Fitting a minibinder to a thioredoxin-like fold

How should a helical binder cover a surface where exposed methionine, phenylalanine and alanines lie among charged groups? Nonpolar side chains favor burial, while charges need water or a partner. The target posing this problem is a thioredoxin-like fold domain-containing protein from Planctomycetota.

Target sequence: MEVQIFGRQNCGKCSSIKHKVEHLIQKLGLGTAATMAFFDMDTADGMAEGAFYDVHEIPTTIIKENGRDLVRWDGEVPDVLELSRYFAAERQAGPARVENAC

Starting binder, 92 residues: SEEEEEEEEEEEIKKILREAAKALMKILLKALKEGKIDDEEEYVEVGKEYSEDVAEIVKKIFKEIKKSKKPLTKERIKEMVKEAVKELMKKR

The predicted pose of the binder on its target:
């Protein structure tokens, strides 16, 4: 799973989404199963990547699974509960199936 | 103030660069989908609507694609647009 964040260094909302994503990855122990990439729209790399994903607002967050876009937020910061839904699915895929679906 | 004017000029330049990146990306992704690398003059004219600098970059990119004979891929396109934006940043 990959989380792409398009933003700028002096952007409070951009810092907020970065911290939320970093926190969830760490808290849920997903350091090898989930990655976060930040694309700085003040750099050539960020501008090219943002152009590729048609980014018009910051922050823009895209969650990808196996190269496919699962969800995207343009110009807003989703709350931690909303974000956690996608990370929780990754945790469920990892553990052995000894848990019963309740 | 002079500080405010410098910041406004930098922001305007960055907006221009972001628009150039979008234009280049559209051109190259269209070329990839259509498989028509031979019609480079049409793509150059599209770039010219943004600026002469973008048009010149489009010319260079299509020359490189034709010379290398390597397949055009989304990853190559991202890299070429990144290099192009770097070149435009140096001219600013």
């Amino acid at each position: 799973m990959e989380v792409q964040i398009f933003g700028r260094q002096n952007c409070g909302k951009c810092s907020s989404i970065k911290h939320k994503v970093e926190h969830l990855i760490q808290k849920l122990g997903l350091g090898t199963a989930a990655t976060m990439a930040f694309f700085d729209m003040d750099t050539a790399d960020g501008m090219a990547e943002g152009a590729f994903y048609d980014v018009h607002e910051i922050p823009t967050t895209i969650i990808k699974e196996n190269g496919r876009d699962l969800v995207r937020w343009d110009g807003e910061v989703p709350d931690v509960l909303e974000l956690s839904r996608y990370f929780a699915a990754e945790r469920q895929a990892g553990p052995a199936r000894v848990e019963n679906a309740c | 103030s002079e500080e405010e004017e410098e910041e406004e000029e930098e922001e305007e330049i960055k907006k221009i660069l972001r628009e150039a990146a979008k234009a280049l990306m559209k051109i190259l992704l269209k070329a990839l989908k259509e498989g028509k690398i031979d019609d480079e003059e049409e793509y150059v004219e599209v770039g010219k609507e943004y600026s002469e600098d973008v048009a010149e970059i489009v010319k260079k990119i299509f020359k490189e694609i034709k010379k290398s004979k390597k397949p055009l891929t989304k990853e190559r396109i991202k890299e070429m647009v990144k290099e192009a934006v770097k070149e435009l940043m140096k001219k600013r």

All structures and binding effects here are model predictions, and experiments might show otherwise.

The binder meets the target with helices 1 and 4. Each candidate is made from the best design so far, the incumbent, and compared with it; its mutations carry forward only if it takes over. Residues belong to the binder unless assigned to the target.

Is K22S with E42K a favorable change for binding? Prediction: neither favorable nor harmful. Lys22 lies against target Ala51 and hydrogen-bonds to target His56, whereas Ser22 only grazes the alanine, suggesting that the bond is dispensable. Position 42, on helix 2, stays out of contact.

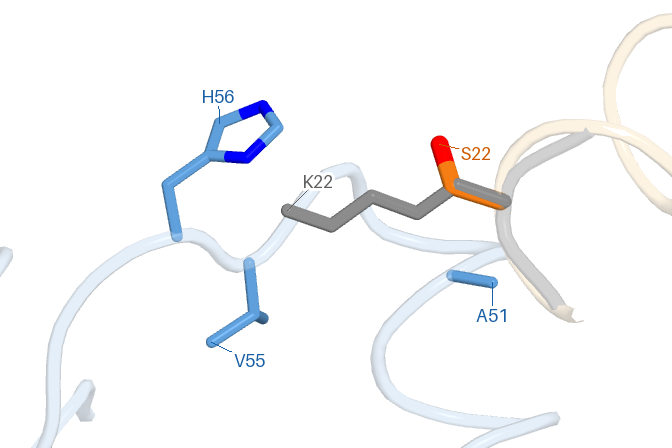
K22S beside target Ala51, Val55 and His56, with the old side chain gray, the new one orange and target residues blue. Here and below, any dashes link polar atoms that lie close in one sampled model; the text counts only contacts that most of the models share.

Imagine the incumbent with R18L, K82L and V85L: how does its affinity compare? Prediction: lower. Arg18 forms a salt bridge with target Asp42 and a hydrogen bond to the backbone of target Met41, and leucine can make neither. Leu82 likewise gives up a salt bridge to target Asp45. Leu82 and Leu85 both reach target Ala48, but the new packing apparently cannot repay the polar losses.

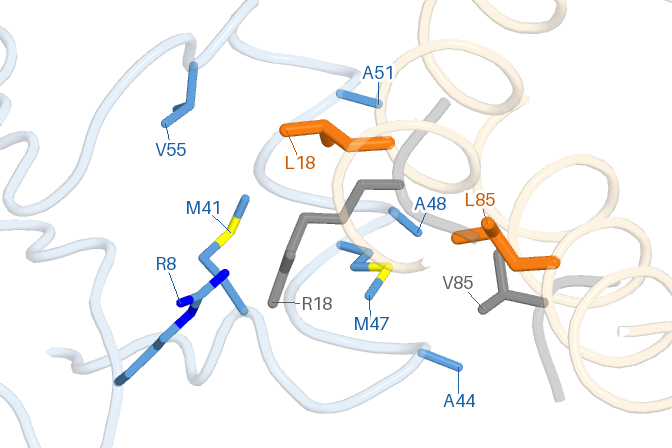
R18L and V85L near target Met41, Met47 and Ala48.

Might a candidate with A21V, K82F and V85L bind more poorly? Prediction: yes, far more poorly. No reliable bound arrangement emerges. In the incumbent, Ala21 and Val85 both touch target Met47, so larger side chains may crowd it, while phenylalanine cannot replace Lys82's pairing with target Asp45.

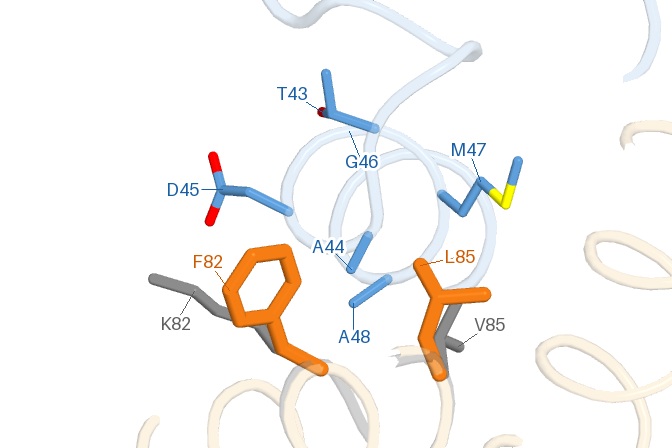
K82F and V85L, overlaid on the incumbent's pose, near target Ala44, Asp45 and Met47.

K22L, M25T and V81W: good idea or bad for binding? Prediction: bad, with a large drop. Leu22 spreads over target Ala51 and Asp54 through His56, Thr25 still meets target Phe52, and Trp81 still meets target Ala48. However, Ala21 leaves target Met47 and Lys14 loses its salt bridge to target Asp42. Bulky tryptophan may disturb the fit, though no mutation is tested alone.

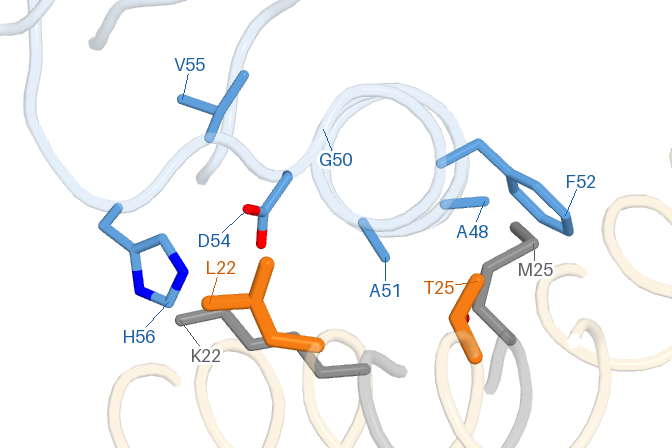
K22L and M25T near target Ala51, Phe52 and His56.

Do A21L and M89R make the binder less effective? Prediction: yes, much less. The candidate cannot be placed with confidence. Ala21 and Met89 both border target Met47 in the incumbent, so added bulk at 21 or a charge at 89 could spoil that nonpolar patch.

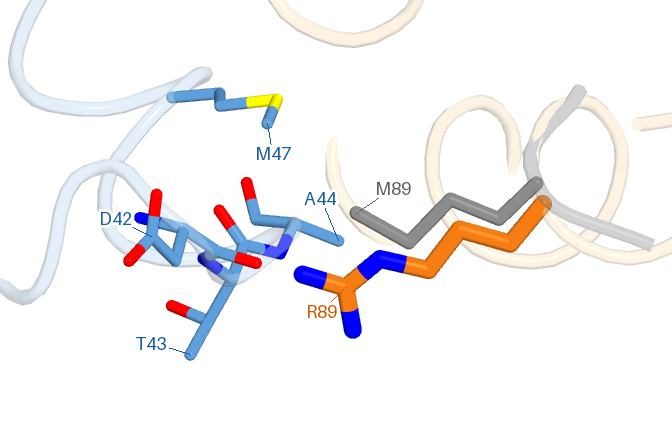
M89R, overlaid on the incumbent's pose, near target Thr43, Ala44 and Met47.

Does a candidate with K14L and K74D gain or lose affinity? Prediction: neither. Leu14 stays against target Asp42, giving up the salt bridge but also removing a positive charge near target Arg8, effects that may cancel. Asp74 touches target Phe52 as lysine does.

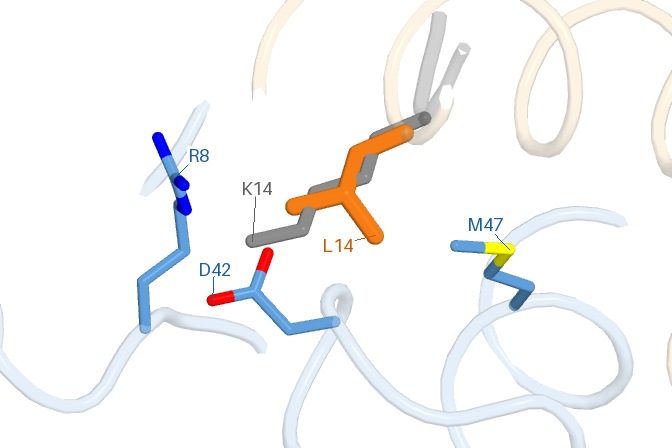
K14L near target Arg8, Asp42 and Met47.

Is E40V with M89H a favorable change for binding? Prediction: yes, and this candidate becomes the incumbent. Met89 rests on target Thr43, Ala44 and Met47, whereas His89 has no lasting partner. Position 40, on helix 2, is out of contact either way, and Lys22 slips off target Ala51. These contacts do not explain the gain.

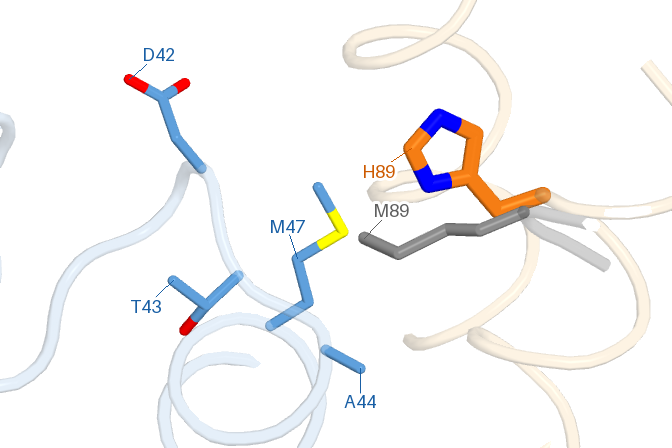
M89H near target Thr43, Ala44 and Met47.

Imagine adding L17Q, M25D and K82R: how does affinity compare? Prediction: far lower, with no dependable model of the complex. Leu17 normally covers target Met47, and Met25 covers target Ala51 and Phe52. Polar replacements, especially charged aspartate, are probably costly to bury there. Arg82 keeps the positive charge, though its size could matter.

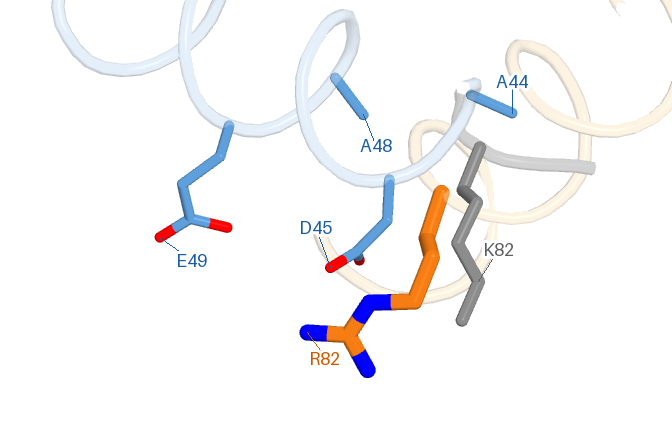
K82R, overlaid on the incumbent's pose, near target Ala44 and Asp45.

Might E12R with K14L weaken binding? Prediction: no, it should be similar. Position 12 has no stable contact before or after. Leu14 keeps the packing against target Asp42 and Met47, again shedding an attraction and a repulsion together.

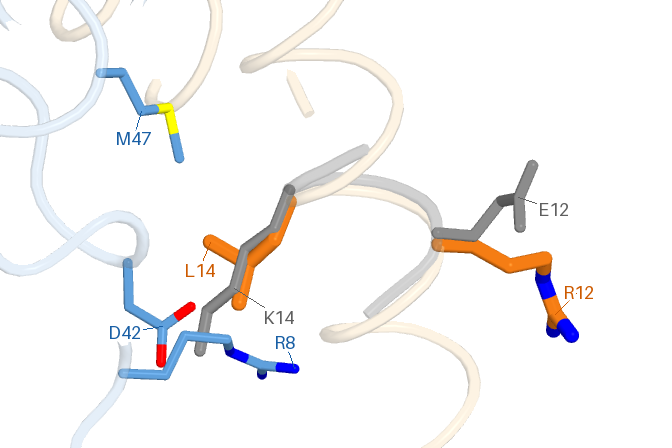
K14L and E12R with target Arg8, Asp42 and Met47.

R18I, K78I and K82N: good idea or bad? Prediction: bad, as binding drops steeply. The binder sits differently, with Ile18 on target Glu49 and Phe52, Ile78 on target Met47 and Ala51, and Asn82 bonded to that alanine's backbone. The lost salt bridges, Arg18 to target Asp42 and Lys78 to target Glu49, may help set the original orientation.

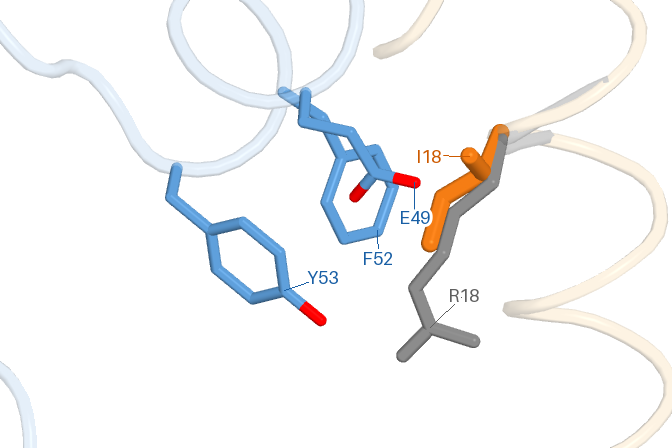
R18I near target Glu49, Phe52 and Tyr53, with the incumbent overlaid on the candidate's pose.

Do E10K, L24I and M80L make the binder less effective? Prediction: no, about equally effective. None of these positions holds a contact with the target in either design, which probably explains the tolerance.

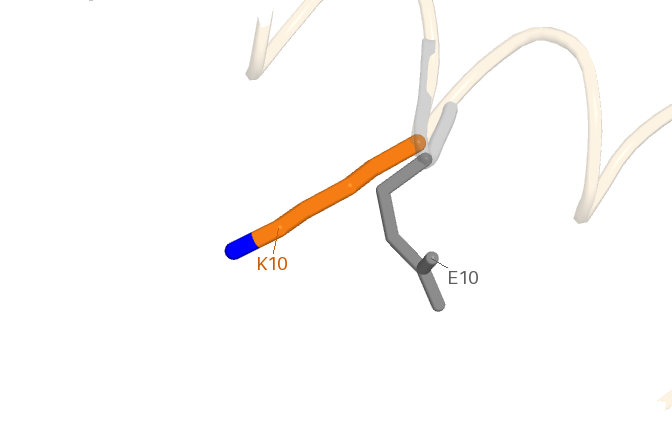
E10K, with no target residue near enough to draw.

Does a candidate with E11L, L17M and R18E gain or lose affinity? Prediction: it loses a great deal. Leu11 drops the salt bridge to target Arg8, while Met17 still touches target Met47. Glu18 pairs with target Arg8 but abandons target Met41, Asp42 and Met47. One new ion pair seems a poor substitute for the arginine's bonding and packing.

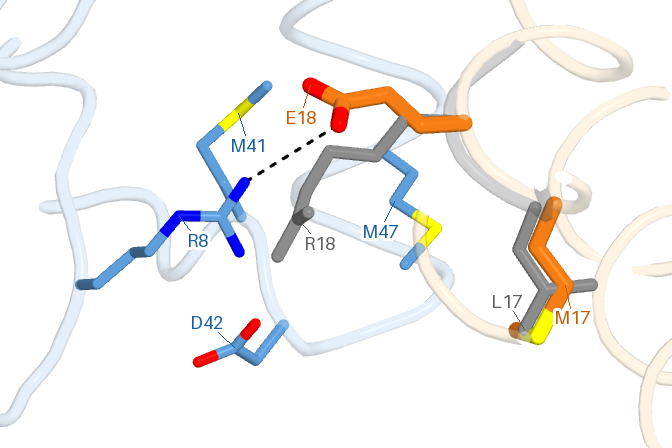
R18E and L17M near target Arg8, Met41, Asp42 and Met47.

Are K14L, K22L and L32R favorable for binding? Prediction: yes, and this candidate becomes the incumbent. Leu22 trades the hydrogen bond to target His56 for packing across target Ala51, Asp54 and His56, and Arg18 now also reaches target Ile58. Leu14 stays on target Asp42 and Met47, and Arg32 has no steady partner. Since earlier candidates with K14L change little, Leu22 is a plausible contributor, although it is not isolated and does not rescue M25T with V81W.

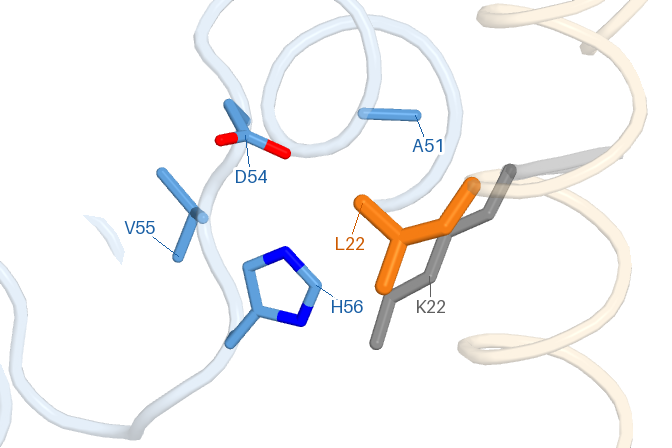
K22L near target Ala51, Asp54, Val55 and His56.

Imagine this incumbent with K74D and A84G: how does affinity compare? Prediction: roughly unchanged. Asp74 remains against target Phe52, and position 84 stays clear of the target. Leu14 loses touch with target Met47 at no evident cost.

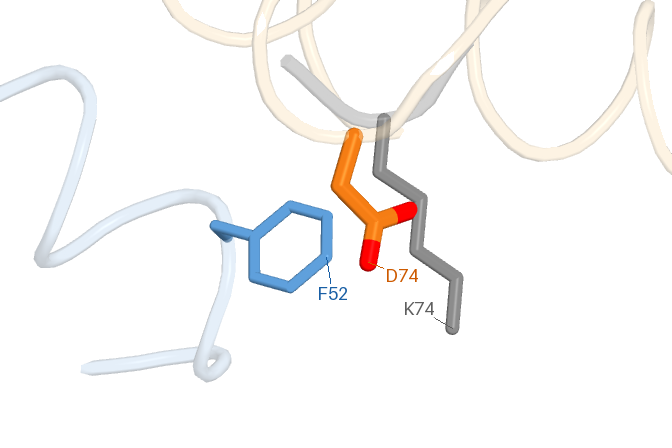
K74D beside target Phe52.

Might K74F with V81F bind more poorly? Prediction: yes, far more poorly, and its placement is uncertain. Lys74 borders target Phe52 in the incumbent, and Val81 fits against target Ala48. Taken with the V81W candidate, this suggests too little room for an aromatic ring at 81, though Phe74 may share the blame.

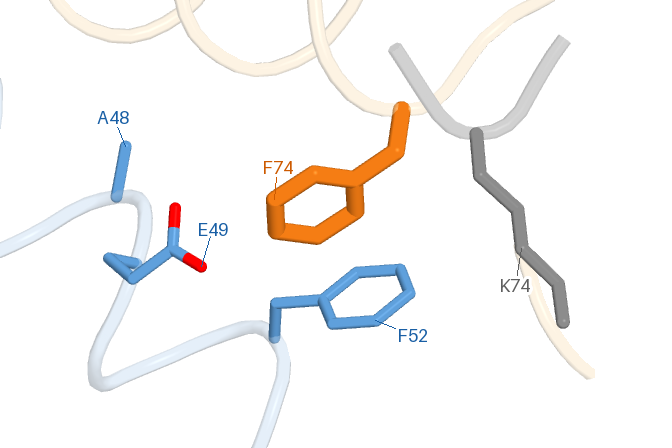
K74F, overlaid on the incumbent's pose, near target Ala48, Glu49 and Phe52.

A21N, L22K and M25L: good idea or bad? Prediction: bad, with much weaker binding and no trustworthy structure. Asn21 would put a larger, polar group against target Met47, Lys22 undoes the leucine near target His56, and Leu25 brings a branched shape to target Ala51 and Phe52. Earlier incumbents accommodate Lys22, so the other mutations probably contribute.

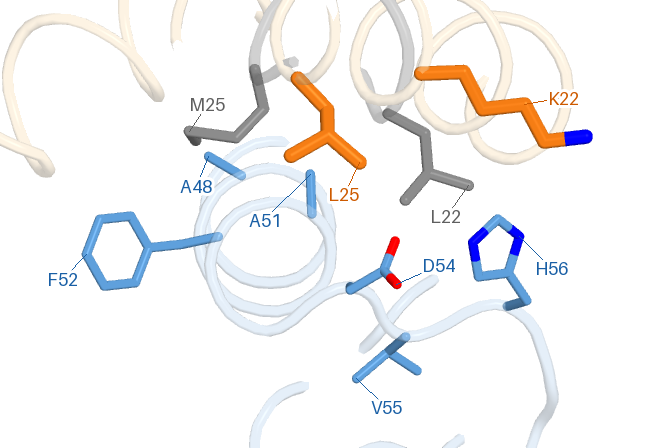
L22K and M25L, overlaid on the incumbent's pose, near target Ala51, Phe52 and His56.

Do K74D and E75K make the binder less effective? Prediction: no, about equally effective. Asp74 again keeps the contact with target Phe52, and position 75 makes none that lasts. The sign of the charge at 74 appears unimportant beside this uncharged ring.

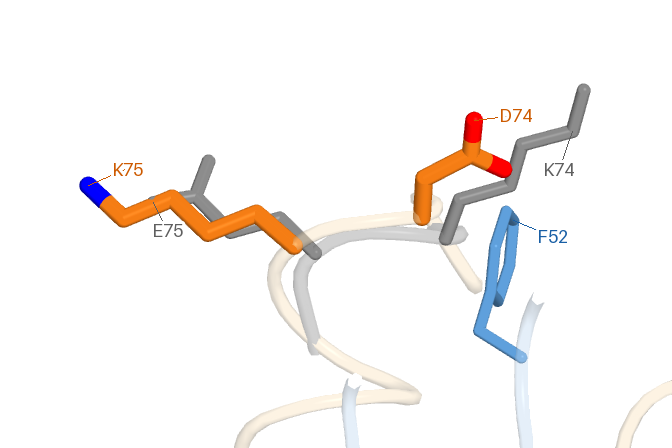
K74D and E75K with target Phe52.

The best design overall carries K14L, K22L, L32R, E40V and M89H. It is predicted to bind far better than the start, through a confidently modelled interface.

Final sequence: SEEEEEEEEEEEILKILREAALALMKILLKARKEGKIDDVEEYVEVGKEYSEDVAEIVKKIFKEIKKSKKPLTKERIKEMVKEAVKELHKKR

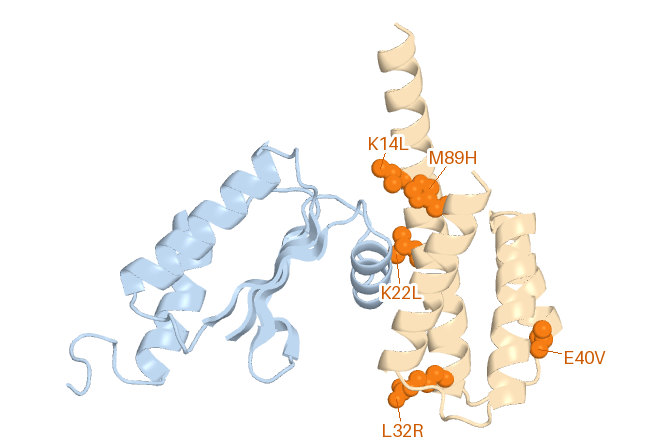
The final complex, with the target pale blue, the binder pale orange and side chains that differ from the start as orange spheres.

The predictions favor a closely fitted nonpolar face over target Ala44, Met47, Ala48, Ala51 and Phe52. Helix 1 supplies Leu17, a small Ala21, Leu22, Met25 and Leu29, and helix 4 supplies compact Val81 and Val85. Around this face they favor Arg18, bonding to target Met41 and Asp42, and complementary charges: Glu11 by target Arg8, Lys78 by target Glu49 and Lys82 by target Asp45. Position 14 accepts lysine or leucine, and 74 lysine or aspartate.

Because the mutations come in groups, the cautions are inferences: avoid replacing Arg18, enlarging Ala21, making 17 or 25 polar, putting an aromatic ring at 81, or stripping the charges from 78 and 82.